# Mutations in a minibinder designed against a Helicobacter dihydroneopterin aldolase/epimerase domain-containing protein

Target, the dihydroneopterin aldolase/epimerase domain-containing protein from an unclassified Helicobacter: MVFTLVIDSKLKAVIGILDSEAKPQALKLKAKIKYEYENTNKAYLNYASILRCIESRLEEGGYGLLEDALLDISRLLFIKYPSIKSLDLSLIKLEIIEGAKVGARLKIKNSELF

Starting minibinder: GPEFAKKIDRNDMSPAEQDRAIEQMLELLDSGLSAAEILDVLENNPELYAMASDDALRGLEERAAQ

Computed backbone of the complex, before any changes:
Amino acid sequence: MVFTLVIDSKLKAVIGILDSEAKPQALKLKAKIKYEYENTNKAYLNYASILRCIESRLEEGGYGLLEDALLDISRLLFIKYPSIKSLDLSLIKLEIIEGAKVGARLKIKNSELF
Amino acid sequence: GPEFAKKIDRNDMSPAEQDRAIEQMLELLDSGLSAAEILDVLENNPELYAMASDDALRGLEERAAQ
């Protein structure tokens, strides 16, 4: 049975190539994570673990581009959580441009990982 | 083939072993190797093979066959 885990979270990270981006900025994370679930497998998707994994990667990564962060996070999640079938991840800069929210979105299947 | 890759259950690996295998997989993804070359590495490294999902292996095999 395939379920979709939904995450909508506000977080802070250092990300970007602009001088104004050298300090942590507010980001919105939107995630839809399709995964295989069977009660008899005892393999469940721990959403708190996934959210912490994403936050830790952003804290450690020092990314310039949102696209690179999304790709790295996607690869990490597919490897760490093999029940994940596909990812639909968005990272949105909330405060970089007055009156605008600017971000990137990656939709990718586990079969496309390599 | 895959007969040379011993199947290790990833859940029998310690957390530290899993973390190391994850790091090695991420390095492999950044290596510039072809799908066929990546499959060869996985088939000769049981702990890396264990971290790849069935979907990822199938996708990789499809790309290597092209």
């Amino acid at each position: 049975m395939v379920f979709t885990l939904v995450i909508d979270s506000k977080l802070k990270a250092v990300i970007g190539i602009l001088d104004s981006e050298a300090k942590p900025q507010a980001l919105k994370l939107k995630a839809k994570i399709k995964y295989e679930y069977e009660n008899t497998n005892k393999a469940y998707l721990n959403y708190a673990s996934i959210l912490r994994c994403i936050e830790s990667r952003l804290e450690e990564g020092g990314y310039g581009l949102l696209e690179d962060a999304l790709l790295d996070i996607s690869r990490l999640l597919f490897i760490k959580y093999p029940s994940i079938k596909s990812l639909d991840l968005s990272l949105i800069k909330l405060e970089i441009i007055e009156g605008a929210k600017v971000g990137a979105r990656l939709k990718i299947k586990n079969s496309e990982l390599f | 083939g895959p007969e040379f890759a011993k199947k290790i259950d990833r859940n029998d690996m310690s957390p530290a072993e899993q973390d190391r295998a994850i790091e090695q997989m991420l390095e492999l993804l950044d290596s510039g190797l072809s799908a066929a070359e990546i499959l060869d590495v996985l088939e000769n490294n049981p702990e890396l093979y264990a971290m790849a999902s069935d979907d990822a292996l199938r996708g990789l095999e499809e790309r290597a066959a092209q």

All structures and all effects on binding described here were computed predictions, and none was measured.

## M51→F

With M51→F included, the binder was predicted to outbind the starting design. M51, in binder helix 3, lay against target I79, and the phenylalanine kept that partner. Elsewhere, binder L42 and A52 came into contact with target F114, and binder D55 with target S111. A rigid aromatic ring may have covered the nonpolar side chain of I79 better than a flexible methionine did. This mutant became the working design.

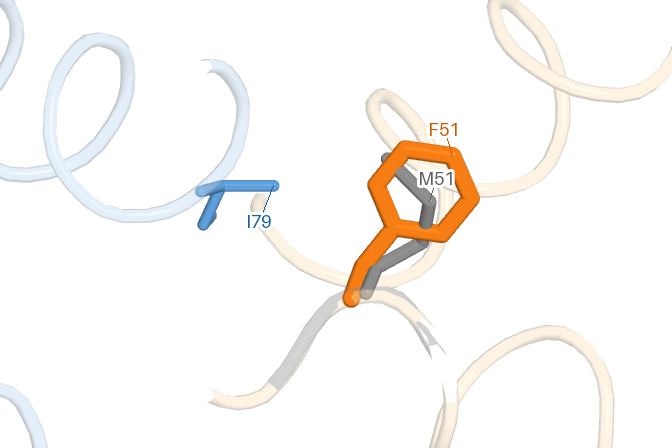
M51→F beside target I79, with the old side chain in gray, the new one in orange and the target in blue. Each close-up shows one of several predicted models, with close polar atoms joined by dashes; some don't hold up in repeat predictions, and the text doesn't count them.

## L26→D + I38→M

When the binder underwent L26→D + I38→M, its complex with the target was expected to form far less readily. L26, in helix 1, had rested against target R75, L76 and I79, while I38, in helix 2, had touched target F114. The mutant could not be placed reliably on the target. A short, charged aspartate would be a poor cover for the nonpolar surface under L26, but the methionine may also have contributed. Neither mutation was kept.

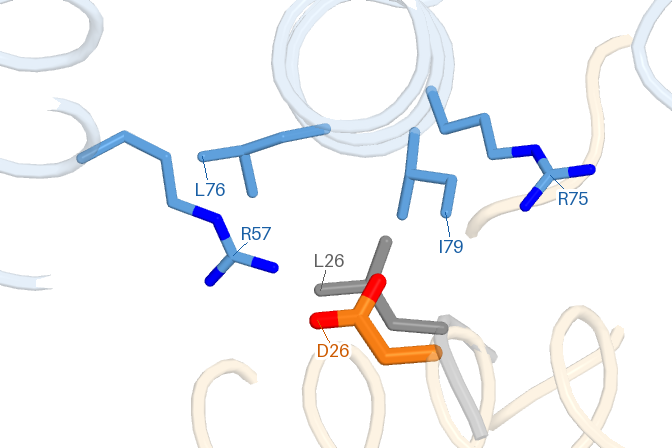
L26→D, laid onto the earlier design's pose, with target R57, R75, L76 and I79.

## N11→A + A52→S

According to the prediction, the N11→A + A52→S mutant bound far worse than the working design. Both binder positions lay in loops, where N11 had no persistent target contact and A52 touched target F114. No dependable arrangement of the complex emerged. A hydroxyl beside the aromatic ring may have been unfavorable, or the loss of asparagine may have altered its loop. The pair was discarded.

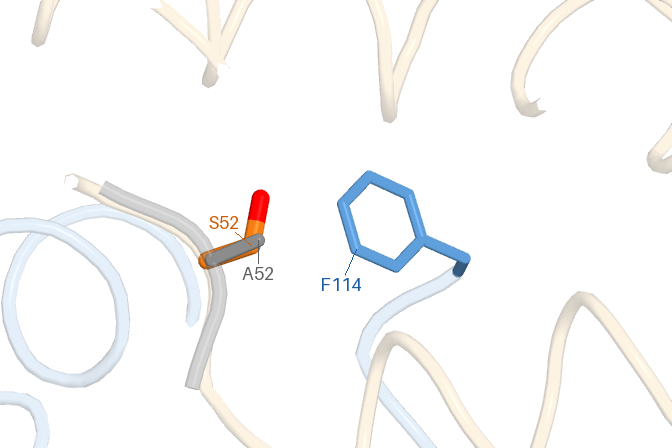
A52→S, laid onto the earlier design's pose, with target F114.

## I22→L

For I22→L, predicted binding fell sharply. I22, in helix 1, contacted target I79 and K80, whereas the leucine contacted L76 and I79. The two side chains are equal in size and similarly nonpolar, but they branch at different carbons. The shift away from K80 suggested that this site depended on shape as well as hydrophobicity. Isoleucine was retained.

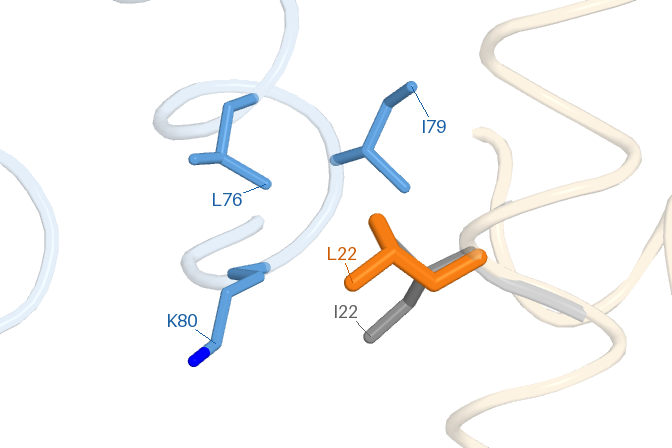
I22→L with target L76, I79 and K80.

## A56→M

A binder carrying A56→M was expected to underperform the working design. A56, in helix 4, sat against target L113 and F114, and the longer methionine reached I79 as well. Binder E23 gained a salt bridge with target R57, and binder R63 came to lie against F114, but binder M25, L42 and A52 all lost touch with F114. The added bulk probably disturbed the seating of that ring, so the extra contacts brought no net benefit. Alanine stayed in place.

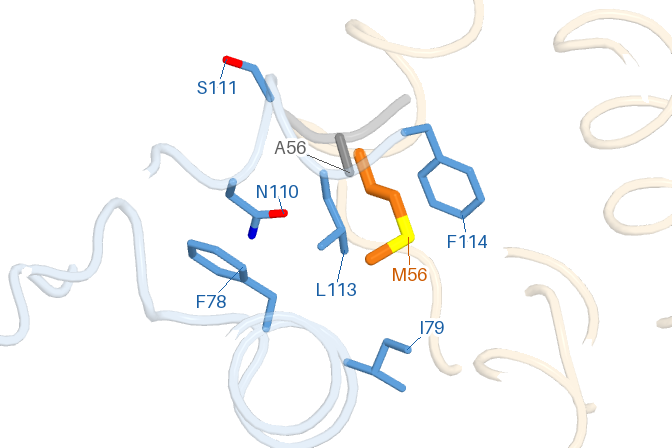
A56→M with target F78, I79, N110, S111, L113 and F114.

## L29→F + L60→V

After L29→F + L60→V, the complex was predicted to form less readily. L29, in helix 1, touched target R75, L113 and F114, and the phenylalanine added I79 to these. In helix 4, valine maintained the contact that L60 had made with F114. Binder A52 parted from F114, and binder D55 from target S111. Crowding at position 29 or thinner coverage at position 60 could each have been responsible, and neither change was carried forward.

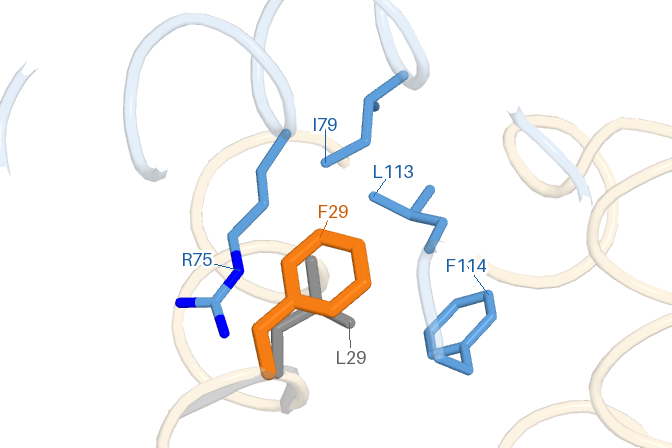
L29→F with target R75, I79, L113 and F114.

## R63→Y

The prediction had the R63→Y mutant binding worse than the working design. R63, in helix 4, hydrogen-bonded to the backbone of target S111 and F114, whereas the tyrosine made no lasting contact with the target. A long, flexible, positively charged donor seemed better suited than a stiff ring to reaching the backbone oxygens at the end of the target chain. The mutation was rejected.

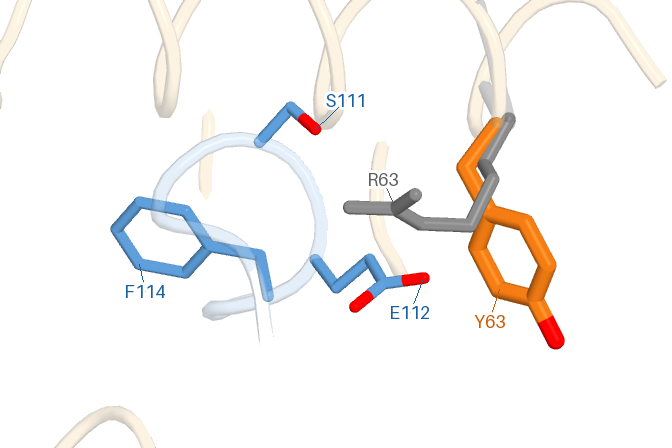
R63→Y with target S111, E112 and F114.

## L29→W

With L29→W, computed binding dropped steeply. The tryptophan touched the same target residues as the leucine had (R75, L113 and F114), but binder L42 and A52 no longer reached F114. The large indole may have crowded the space between binder helix 1 and the target, in line with the milder decline of the mutant containing F29. The working design was unchanged.

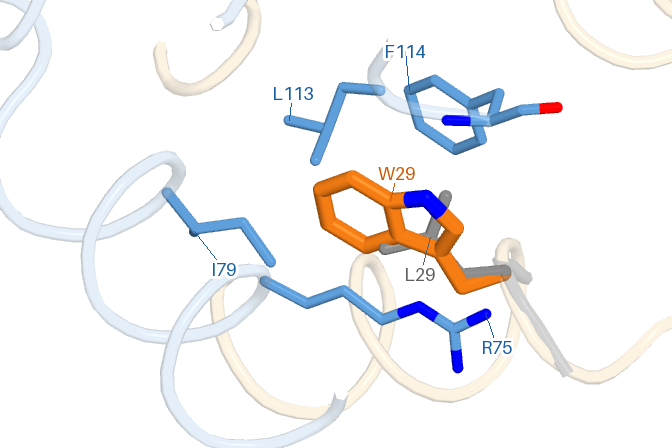
L29→W with target R75, I79, L113 and F114.

## L29→K

With L29→K present, the binder was predicted to fall far short of the working design. The lysine kept the leucine's contacts with target R75, L113 and F114 and added a hydrogen bond to the L113 backbone, but it brought a positive charge close to R75. Binder L42 and A52 lost F114, and binder A56 lost L113. Repulsion, together with the cost of placing a charge among nonpolar groups, probably outweighed the new bond. Lysine was not adopted.

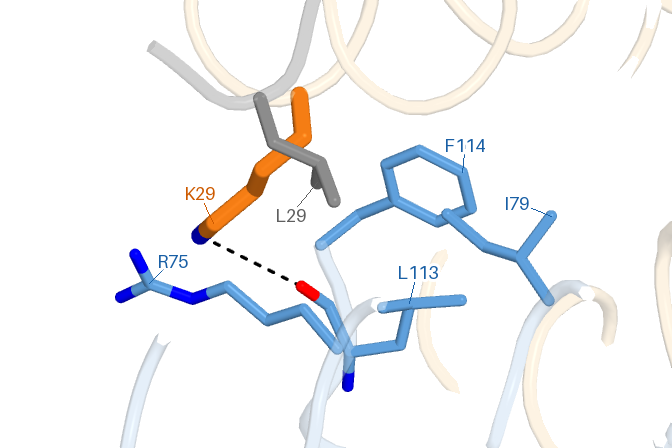
L29→K with target R75, I79, L113 and F114.

## D9→E + L26→K

Once the binder carried D9→E + L26→K, the modelled complex formed far less readily. D9 lay in a loop with no regular target partner, while L26 had covered target R75, L76 and I79. The position of the mutant on the target was uncertain. As charges of both signs at position 26 had now accompanied large declines, loss of nonpolar packing was a plausible common cause, although neither had been tested alone. Both mutations were dropped.

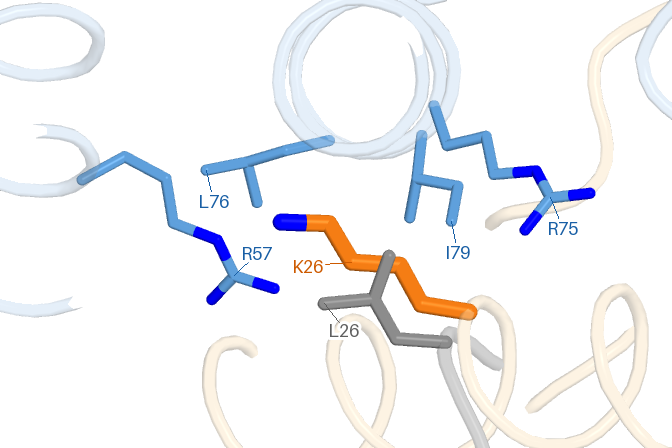
L26→K, laid onto the earlier design's pose, with target R57, R75, L76 and I79.

## L26→Q + D30→M

By the prediction, the L26→Q + D30→M mutant bound much more weakly than the working design. Both positions lay in helix 1 and engaged target R75, L26 through packing and D30 through a salt bridge. No reliable binding mode was found. Glutamine put a polar amide in place of the leucine, and methionine removed the charge that had paired with R75, so either could have caused the decline. The pair was set aside.

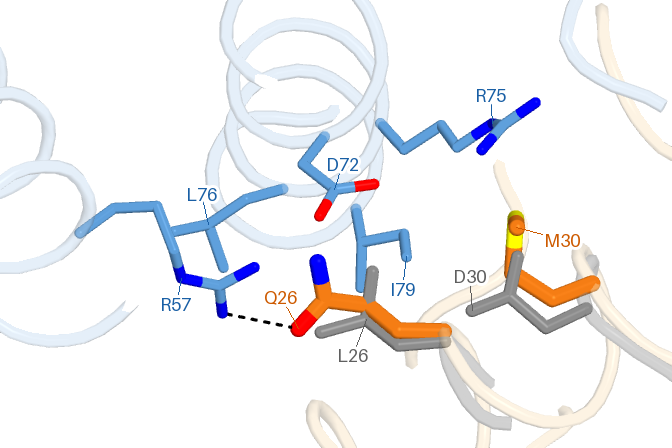
L26→Q + D30→M with target R57, D72, R75, L76 and I79.

## L26→Y

For L26→Y alone, expected binding decreased greatly. The leucine's fit against target R75, L76 and I79 gave way to a complex whose geometry could not be trusted. This mutant isolated position 26 and showed that a large, partly nonpolar ring was no substitute there. Taken with the aspartate, lysine and glutamine mutants, it suggested a need for a compact aliphatic side chain. Leucine remained.

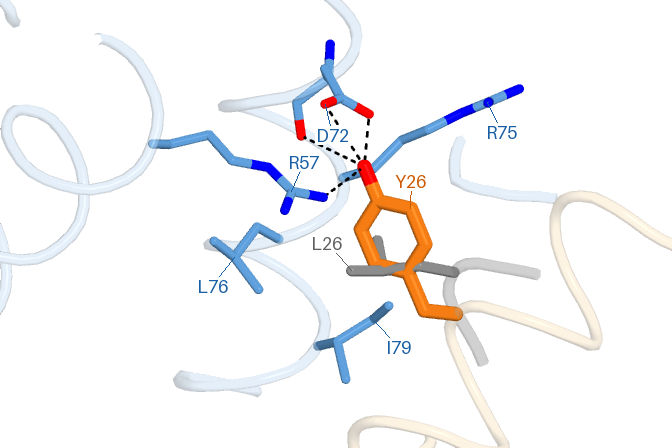
L26→Y with target R57, D72, R75, L76 and I79.

## L29→A + R63→K

With L29→A + R63→K included, the binder was expected to outbind the working design. A29 still touched target R75 and F114, gave up the leucine's contact with L113, and formed a hydrogen bond to R75 through its own backbone. K63 kept the arginine's hydrogen bond to the F114 backbone but not the one to S111. Binder E23 gained a salt bridge with target R57.

The smaller side chain may have let helix 1 settle closer to R75, but the gain could not be assigned to either mutation. Binder L42 and A52 lost F114 and binder D55 lost S111, so these contacts were apparently dispensable, and their loss alone was unlikely to explain the earlier declines. This mutant, which still carried F51, became the working design.

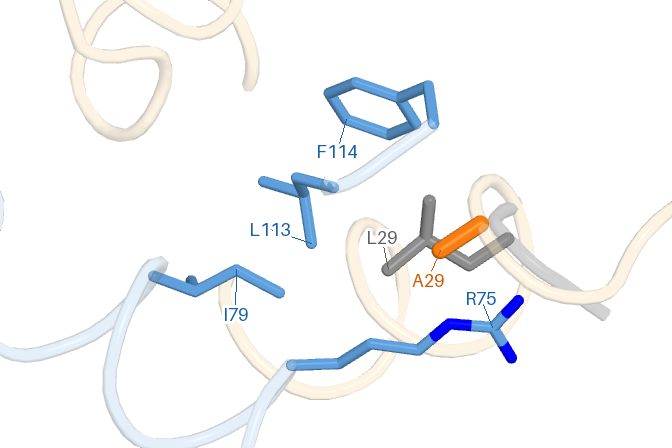
L29→A with target R75, I79, L113 and F114.

## P2→I + A36→K

When P2→I + A36→K was introduced, the complex was predicted to form much less readily. Neither position 2, near the binder's N-terminus, nor position 36, in helix 2, held a steady contact with the target before or after mutation. The binder nevertheless adopted a different pose. The contacts did not explain the result, and the mutations were not kept.

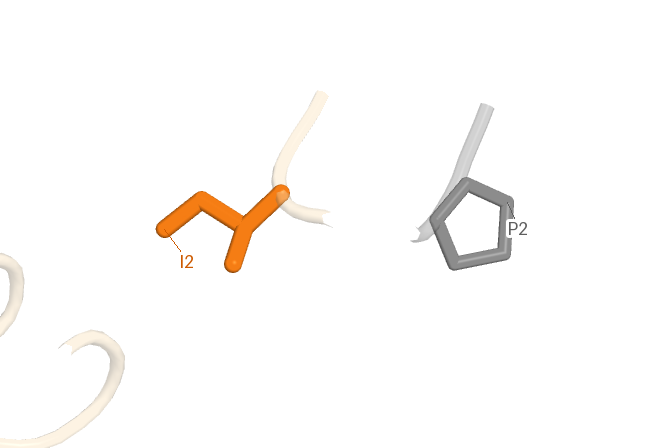
P2→I, with the old binder laid onto the new pose and no target residue close enough to be drawn.

## D40→S + E47→V

According to the prediction, the D40→S + E47→V mutant bound the target far worse than the working design. D40, in helix 2, and E47, in helix 3, had no consistent target partners, yet the mutant lacked a well-defined placement. Removing these negative charges may have affected the binder's fold or its attraction to a site rich in arginine and lysine, though no direct contact supported either idea. Both acidic residues were retained.

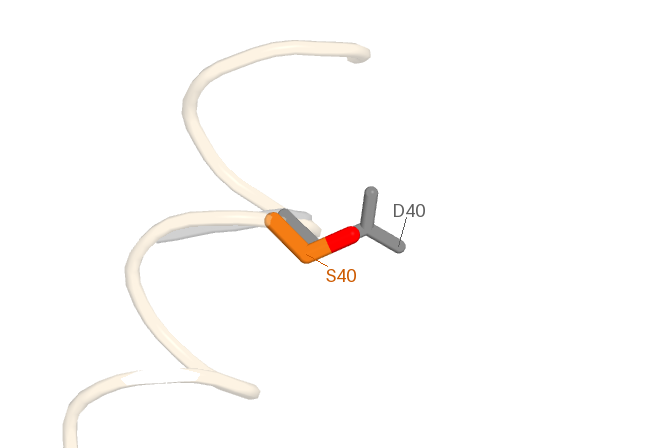
D40→S, laid onto the earlier design's pose, with no target residue close enough to be drawn.

## A29→D

With A29→D, predicted binding went down markedly. A29 had touched target R75 and F114 and hydrogen-bonded to R75 through its backbone, whereas the aspartate mutant gave no credible complex. The nearby arginine might have offered a salt bridge, but the carboxylate would also have lain beside the F114 ring, and aspartate forms helices poorly. Together with the lysine result, this suggested that the site disfavored either charge. Alanine was kept.

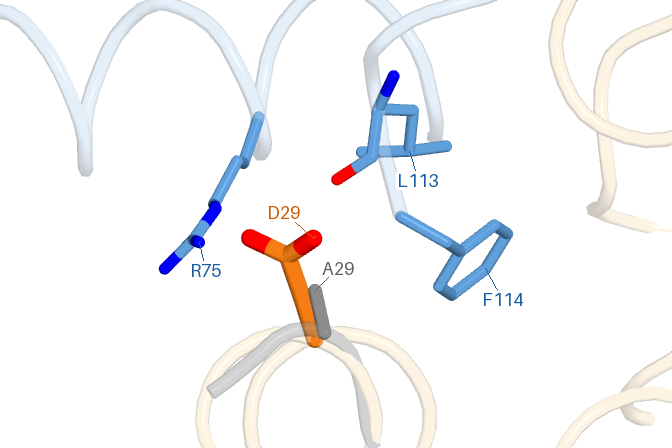
A29→D, laid onto the earlier design's pose, with target R75, L113 and F114.

## Final design

The best design overall carried L29→A + M51→F + R63→K. It was predicted to bind far better than the starting design, and its interface was modelled with confidence.

Final minibinder: GPEFAKKIDRNDMSPAEQDRAIEQMLELADSGLSAAEILDVLENNPELYAFASDDALRGLEEKAAQ

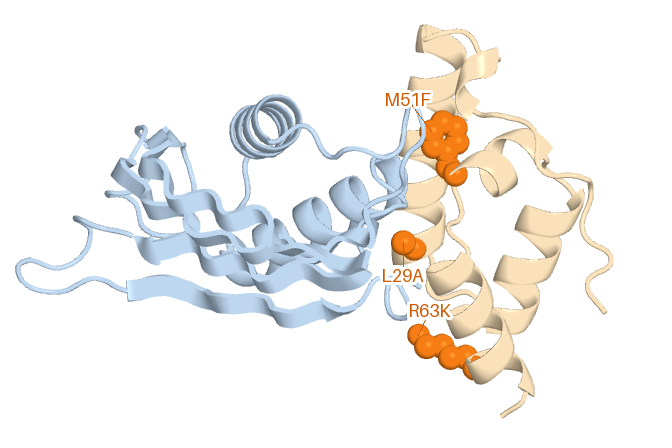
The whole final complex, with the target in pale blue, the binder in pale orange and the side chains that differ from the start as orange spheres.

## What the predictions favored at this target

The predictions favored closely fitted nonpolar coverage of target I79 and F114. Binder I22, M25, L26 and F51 surrounded I79, while binder M25, L28, A29, I38, A56 and L60 gathered around F114. The preferred side chains were isoleucine at 22, leucine at 26, phenylalanine at 51 and alanine at 56. Position 29 appeared to suit a small, uncharged residue, although alanine was tested only alongside K63.

Polar contacts bordered this core. Binder E23, D30 and D55 formed salt bridges with target R57, R75 and K85, respectively. Binder R10 hydrogen-bonded to the backbone of target I79 and K80, binder S53 to target N110, and binder K63 to the F114 backbone. Acidic residues thus faced the target's basic ones, and a flexible basic residue was favored at 63, though most of these contacts were not tested individually.

The predictions disfavored polar, charged or aromatic replacements for L26, large rings or charges at 29, added bulk at 56, tyrosine at 63 and even leucine at 22. Extra contacts did not ensure better predicted binding, and positions outside the interface were not necessarily safe to mutate.